# Mutating an antibody Fv against RsfS

The target is ribosomal silencing factor RsfS from Bacillota: MTSLEQARKIVQVMDSKKAKDIRLIKIEGISSLGDYFVVASASNTTQVKAIADEVEDEMTKLGLEPNRVEGRQSAQWILMDYYDVMVHVFLDEARSFYNLERLWSDAPQLDISDLLTQN

The starting Fv, numbered sequentially along its heavy chain (HC) and light chain (LC), is: VH: QVQLVQSGAEVKKPGSSVKVSCKASGGNFDFSRISWVRQAPGQGLEYLGWIVVVFGDTKYNEKFKGRVTITADKSTSTAYMELSSLRSEDTAVYYCARGGLDDDDPDPLLGYWGQGTMVTVSS VL: DVVMTQSPLSLPVTLGQPASISCRSSQSLLQSDGKTYLYWFQQRPGQSPRRLIYKVSNRSSGVPDRFSGSGSGTDFTLKISRVEAEDVGVYYCMQSIGGTYTFGQGTKLEIK

Here is the predicted structure of the unmutated complex.
């Protein structure tokens, strides 16, 4: 399973859990952190945890385990490190405060409209 | 308001190293991308590298790979660029720059510039 | 790897007249996200560079509306609708594909 296929699967899972403002950013060749960022947010910490848990559950079904997961306890900002794919699940307020994805805005954001439901 | 203040001019001998500092004020230093660009006398602009401070994530121009090291110190809000094995062709003004970090300027690139640091390499 | 080529390299202009600077890239700057990674900078004599335009056509904060950027693919243009004395300086285009910045050679704008 390529890193792009993994990233697209994670987008689908996040959408299924009603994550907000899902972005897929291609950082291959730009950042030493991996190939893709997947970023989303939710309005409360319970939903932040639920999104992260579902991502982990679905990736485990595909035989993929994260290298590390950070921030799960507070759920202000959960980082899930899938080696070549960095998954960020934010509380809405934390996403606005850090504005993390802007730091790689010269990296392409990939079209994911085929992965999103029209809710 | 964002302000970048660089260290003073340096005169160096060939084969030595120089470390230029860039102190940031205003904005969120930890969540910034600090880039380094140089300009030889009478010449154009040349990219050296950048750092995304929060992760220490660096990227270097391949032309300078192995000679340029970019670091940041969060406690002093200061970025550093070190250029080693200096040659006369490294004589230039060295600039640090960062993007706007407010809602009106989402682009991380080169929106605010330091005053420049002249590095002269002579024997 | 991406080469940026500006023309003209020297641009004498009469005050109040329009000016146009061309920038061409050795490969398309359009990315799969539909955005084009082309930037313009102004450097007045004795000063640090100033970003004028980001991503082809977006003016940076504080940049007068007489400056506009356009273009696509490999061909880009910076226009000044009416040149003022303060516009004297060197103008650079830049691309940022893949996080590696490359600049054009610069265009020196002078008042006739």
């Amino acid at each position: 399973m390529t890193s792009l296929e993994q990233a697209r699967k994670i987008v689908q899972v996040m959408d299924s859990k009603k994550a907000k403002d899902i972005r897929l950013i291609k950082i291959e060749g730009i950042s030493s952190l991996g190939d893709y960022f997947v970023v989303a947010s939710a309005s409360n910490t319970t939903q932040v945890k639920a999104i992260a848990d579902e991502v982990e559950d679905e990736m485990t079904k595909l035989g993929l385990e994260p290298n590390r997961v950070e921030g799960r306890q507070s759920a202000q900002w959960i980082l899930m490190d899938y080696y070549d794919v960095m998954v960020h699940v934010f509380l809405d307020e934390a996403r606005s405060f850090y504005n993390l994805e802007r730091l790689w805005s010269d990296a392409p954001q990939l079209d994911i409209s085929d992965l999103l439901t029209q809710n | 308001q964002v302000q970048l203040v660089q260290s003073g001019a340096e005169v160096k001998k060939p084969g030595s190293s120089v470390k230029v500092s860039c102190k940031a004020s205003g904005g969120n230093f930890d969540f910034s991308r600090i880039s380094w660009v140089r300009q030889a006398p009478g010449q154009g602009l040349e990219y050296l590298g950048w750092i995304v401070v929060v992760f220490g994530d660096t990227k270097y121009n391949e032309k300078f790979k192995g000679r340029v090291t970019i670091t940041a110190d969060k406690s002093t809000s200061t970025a550093y660029m070190e250029l080693s094995s200096l040659r006369s062709e490294d004589t230039a003004v060295y600039y640090c720059a960062r993007g706007g970090l407010d809602d009106d300027d989402p682009d991380p690139l080169l929106g605010y510039w330091g005053q420049g640091t002249m590095v002269t390499v002579s024997s | 790897d991406v080469v940026m080529t500006q023309s003209p390299l020297s641009l004498p202009v009469t005050l109040g007249q329009p000016a146009s600077i061309s920038c061409r890239s050795s490969q398309s700057l359009l990315q799969s996200d539909g955005k084009t990674y082309l930037y313009w900078f102004q450097q007045r004599p004795g000063q640090s560079p100033r970003r004028l335009i980001y991503k082809v056509s977006n003016r940076s904060s504080g940049v007068p509306d007489r400056f506009s950027g356009s273009g696509s693919g490999t061909d880009f243009t910076l226009k000044i609708s009416r040149v003022e004395a303060e516009d004297v300086g060197v103008y650079y285009c830049m691309q940022s594909i893949g996080g590696t910045y490359t600049f054009g050679q610069g265009t020196k704008l002078e008042i006739k």

All structures and binding effects here are predicted, not measured.

## CDR-H1 and CDR-L1

Is HC S32→E/HC R33→L/LC Y37→Q likely to strengthen binding? No, it probably weakens it. HC R33 loses its salt bridge to target D106, and LC Y37 its packing against target S105 and D106. The binder shifts pose, with the replacements at most grazing the target. The lost charge pair is a plausible cause, but this round cannot separate the mutations.

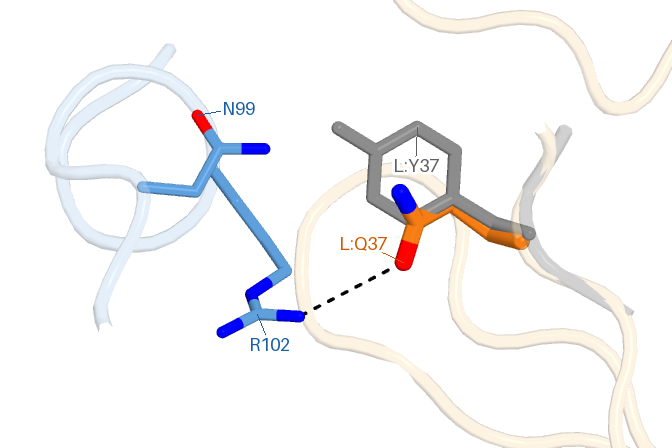
LC Y37→Q near target N99 and R102, with the old binder overlaid on the new pose (old side chain gray, new orange, target blue). Only one of the repeated predictions is pictured each time, with dashes for its possible hydrogen bonds; the text goes by what most predictions agree on, which may be fewer bonds.

Can the LC Q31→L variant out-bind the current lead, still the starting design? No, it is predicted to tie. The glutamine only brushes target P108, while leucine rests against target D106. A nonpolar side chain may gain little beside a carboxylate, and the mutation is dropped.

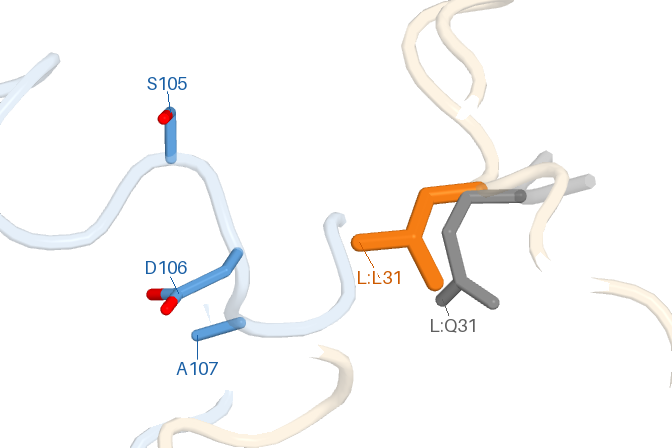
LC Q31→L near target S105, D106 and A107, with the old binder overlaid on the new pose.

## CDR-H3

Would the HC L101→D variant bind less well than the current lead? No, it is predicted to bind better, and it becomes the lead. Leucine skims target R102 and L103, and aspartate makes no steady contact, so contacts do not explain the gain. Longer-range attraction to target R102 is one possibility.

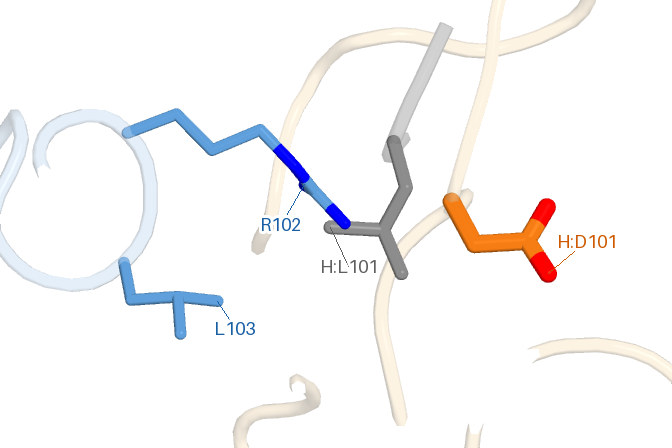
HC L101→D near target R102 and L103.

Does HC P108→G make this a better binder? Yes, a far better one by prediction, and the mutation is kept. Proline lies against target R102, whereas glycine's backbone hydrogen-bonds to target S105. The HC D101 backbone now bonds to target R102, HC L109 meets target D106, and LC D33 meets target P108, although LC Q31, S32 and Y37 lose hydrogen bonds to the target backbone. Removing the rigid ring probably lets the loop settle into a better fit.

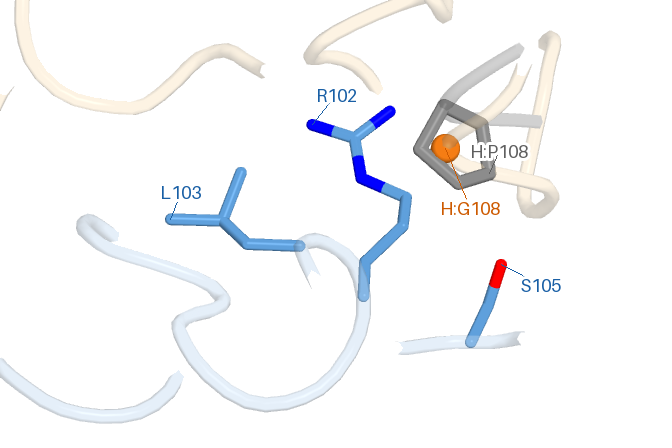
HC P108→G near target R102, L103 and S105.

## The target loops around S32 and D106

Weaker or stronger: the binder with HC D57→T? Weaker, in the prediction, so aspartate stays. It hydrogen-bonds to target S31, S32 and W104, and to the S32 backbone. Threonine keeps the serine side-chain bonds but loses the others, despite added packing by HC W50 and F55. A lone hydroxyl seems a poor substitute for a carboxylate among these hydrogen-bond donors.

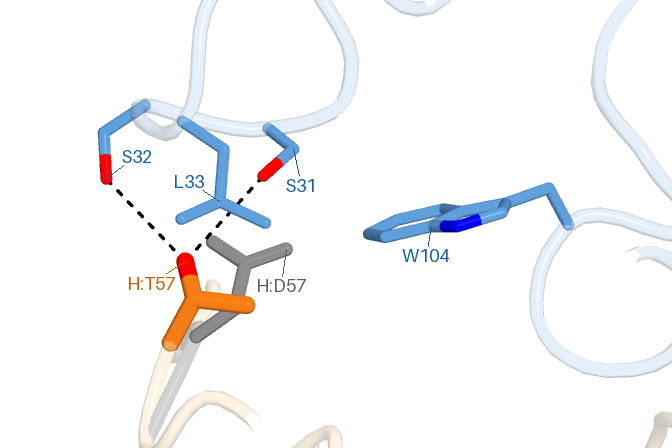
HC D57→T near target S31, S32, L33 and W104.

Is LC Y37→F likely to strengthen binding? No, it is probably neutral, and the lead is unchanged. Both rings sit against target D106, and phenylalanine also reaches target A107 and P108. The tyrosine has already lost its hydrogen bond in this lead, which may be why its hydroxyl is dispensable.

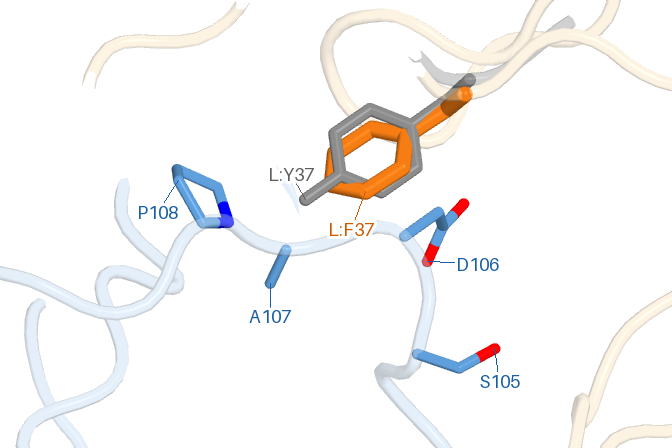
LC Y37→F near target S105, D106, A107 and P108.

Can the HC R33→F/LC G98→M/LC Y101→H variant out-bind the current lead? No, it is predicted to fall far short. Arginine's salt bridge to target D106 and hydrogen bond to the target L103 backbone give way to simple packing against L103, and the pose changes. Both LC positions make only glancing contact at best, before and after. That casts suspicion on the arginine's loss without isolating it.

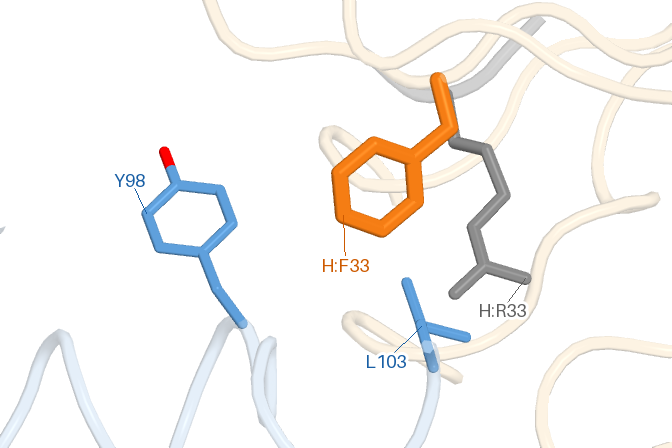
HC R33→F near target Y98 and L103, with the old binder overlaid on the new pose.

## CDR-H1 and CDR-H2

Would the HC F31→G/HC S32→A/HC D57→E variant bind less well than the current lead? No, it is predicted to bind about as well, and it is not kept. The phenylalanine's packing against target W77, Y98 and L100 disappears, but HC N28 engages target F97 and HC V54 meets target Y98, perhaps compensating. HC position 32 only grazes target L103 either way. Glutamate loses the bonds to target S31 and W104, yet retains the negative charge and the bonds to target S32.

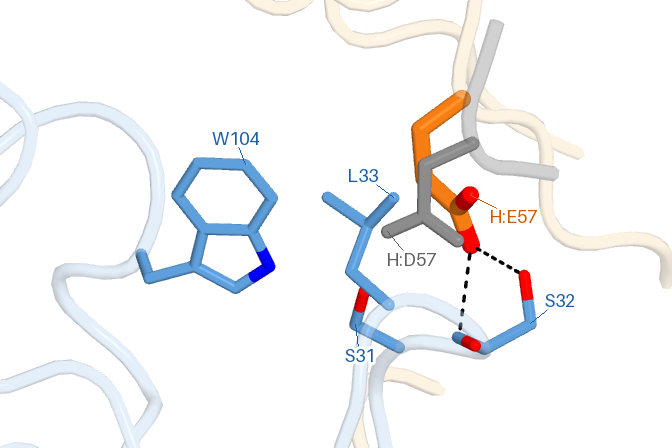
HC D57→E near target S31, S32, L33 and W104.

Does HC R33→L alone make this a better binder? No, it is predicted to be far worse. Leucine can neither pair with target D106 nor donate a side-chain hydrogen bond to the target L103 backbone, and the variant cannot be reliably placed on the target. This isolates the arginine as a likely anchor, consistent with both earlier rounds that replace it.

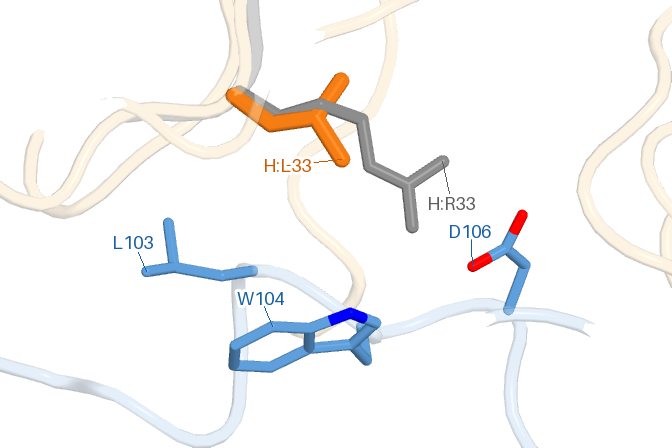
HC R33→L near target L103, W104 and D106, with the variant overlaid on the earlier design's pose.

Weaker or stronger: the binder with HC D57→N? Much weaker, as modelled. Asparagine still bonds to target S31 and touches L33, but loses the bonds to target S32 and W104. It has nearly aspartate's shape, while removing the charge and swapping an acceptor for a donor, so this site probably favors the carboxylate itself.

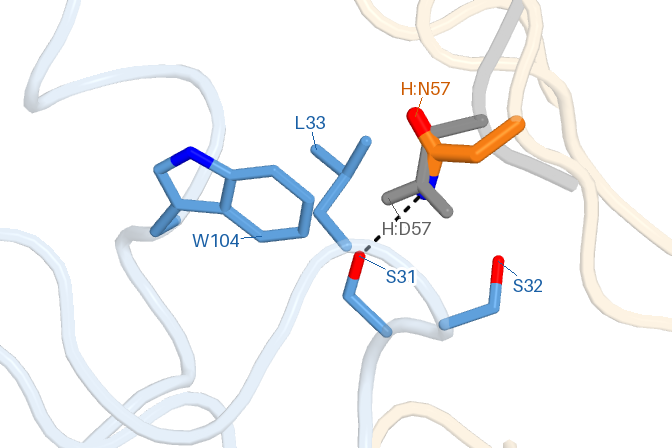
HC D57→N near target S31, S32, L33 and W104.

Is HC K59→Y likely to strengthen binding? No, it probably weakens it. Tyrosine preserves the packing against target I30 but loses lysine's hydrogen bond to the target G29 backbone. Elsewhere, a backbone bond to target R102 passes from HC D101 to HC F31. Lysine stays, its flexible amine presumably better able to reach the loop's carbonyl.

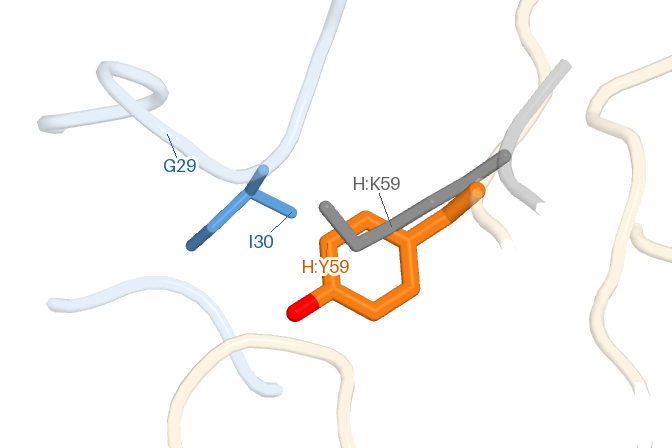
HC K59→Y near target G29 and I30.

Can the HC F31→I variant out-bind the current lead? No, the prediction is a tie, so the lead stands. Isoleucine keeps contact with target Y98, gives up target W77 and L100, and bonds through its backbone to target R102. A large aromatic ring again appears optional here.

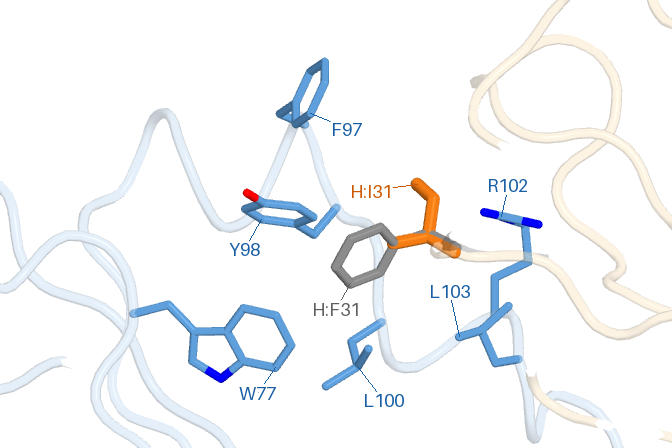
HC F31→I near target W77, Y98, L100 and R102.

## CDR-L1 and the HC loops

Would the HC F31→G/LC S32→E/LC Y37→F variant bind less well than the current lead? No, it is predicted to bind better, and all three mutations are carried forward. Where serine only skims target P108 and L110, LC E32 packs against them and forms a salt bridge with target K26. LC F37 lies against target D106 and A107. With the HC F31 ring gone, HC N28 and V54 again engage target F97 and Y98, while HC D57 loses its bond to target W104. The other two mutations have appeared in ties, which suggests that the salt bridge helps, but no variant tests it alone.

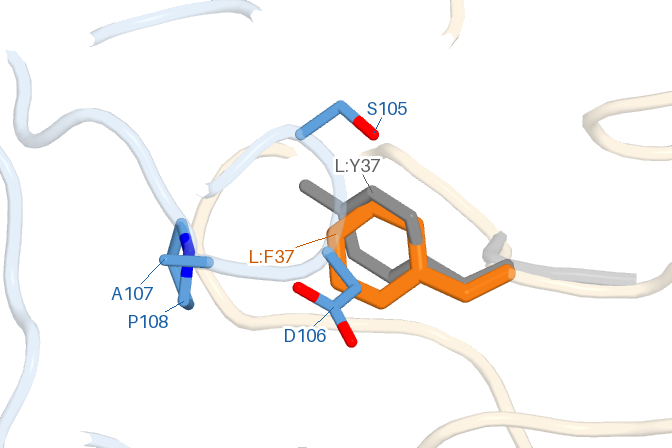
LC Y37→F near target S105, D106, A107 and P108.

Does HC D57→L make the new lead a better binder? No, a worse one by prediction. Leucine preserves the packing against target S31, L33 and W104 but cannot hydrogen-bond to the serines, so filling the space seems insufficient. The contacts do not explain why asparagine, on the previous lead, costs more.

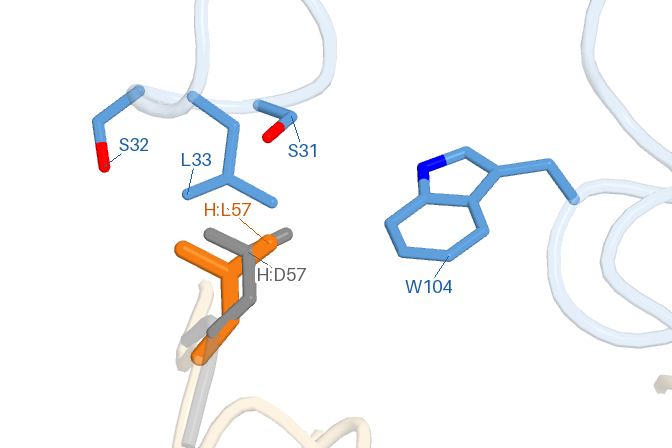
HC D57→L near target S31, S32, L33 and W104.

## The whole interface

The best design carries HC F31→G/HC L101→D/HC P108→G/LC S32→E/LC Y37→F. Its interface is confidently modelled, and it is predicted to bind far better than the start: VH: QVQLVQSGAEVKKPGSSVKVSCKASGGNFDGSRISWVRQAPGQGLEYLGWIVVVFGDTKYNEKFKGRVTITADKSTSTAYMELSSLRSEDTAVYYCARGGDDDDDPDGLLGYWGQGTMVTVSS VL: DVVMTQSPLSLPVTLGQPASISCRSSQSLLQEDGKTFLYWFQQRPGQSPRRLIYKVSNRSSGVPDRFSGSGSGTDFTLKISRVEAEDVGVYYCMQSIGGTYTFGQGTKLEIK

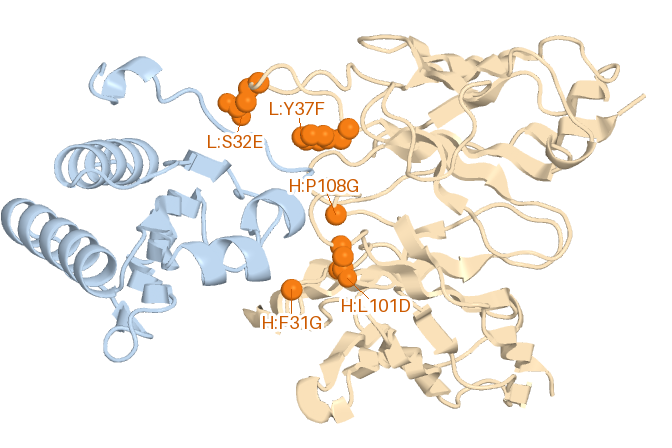
The final complex, with the target pale blue, the binder pale orange and side chains that differ from the start as orange spheres.

The predictions favor polar anchors around a hydrophobic patch. Arginine at HC 33 pairs with target D106, a carboxylate at HC 57 holds the loop at target S31 and S32, and lysine at HC 59 reaches the target G29 backbone. HC W50, V52 and F55, never varied here, cover nonpolar target residues including I30, L33, L103 and W104.

They also favor glycine over proline at HC 108, aspartate over leucine at HC 101 and, less certainly, glutamate at LC 32 facing target K26. HC 31 tolerates smaller residues, and LC 37 accepts tyrosine or phenylalanine. The changes to avoid are a hydrophobic side chain at HC 33, an uncharged one at HC 57 and tyrosine at HC 59.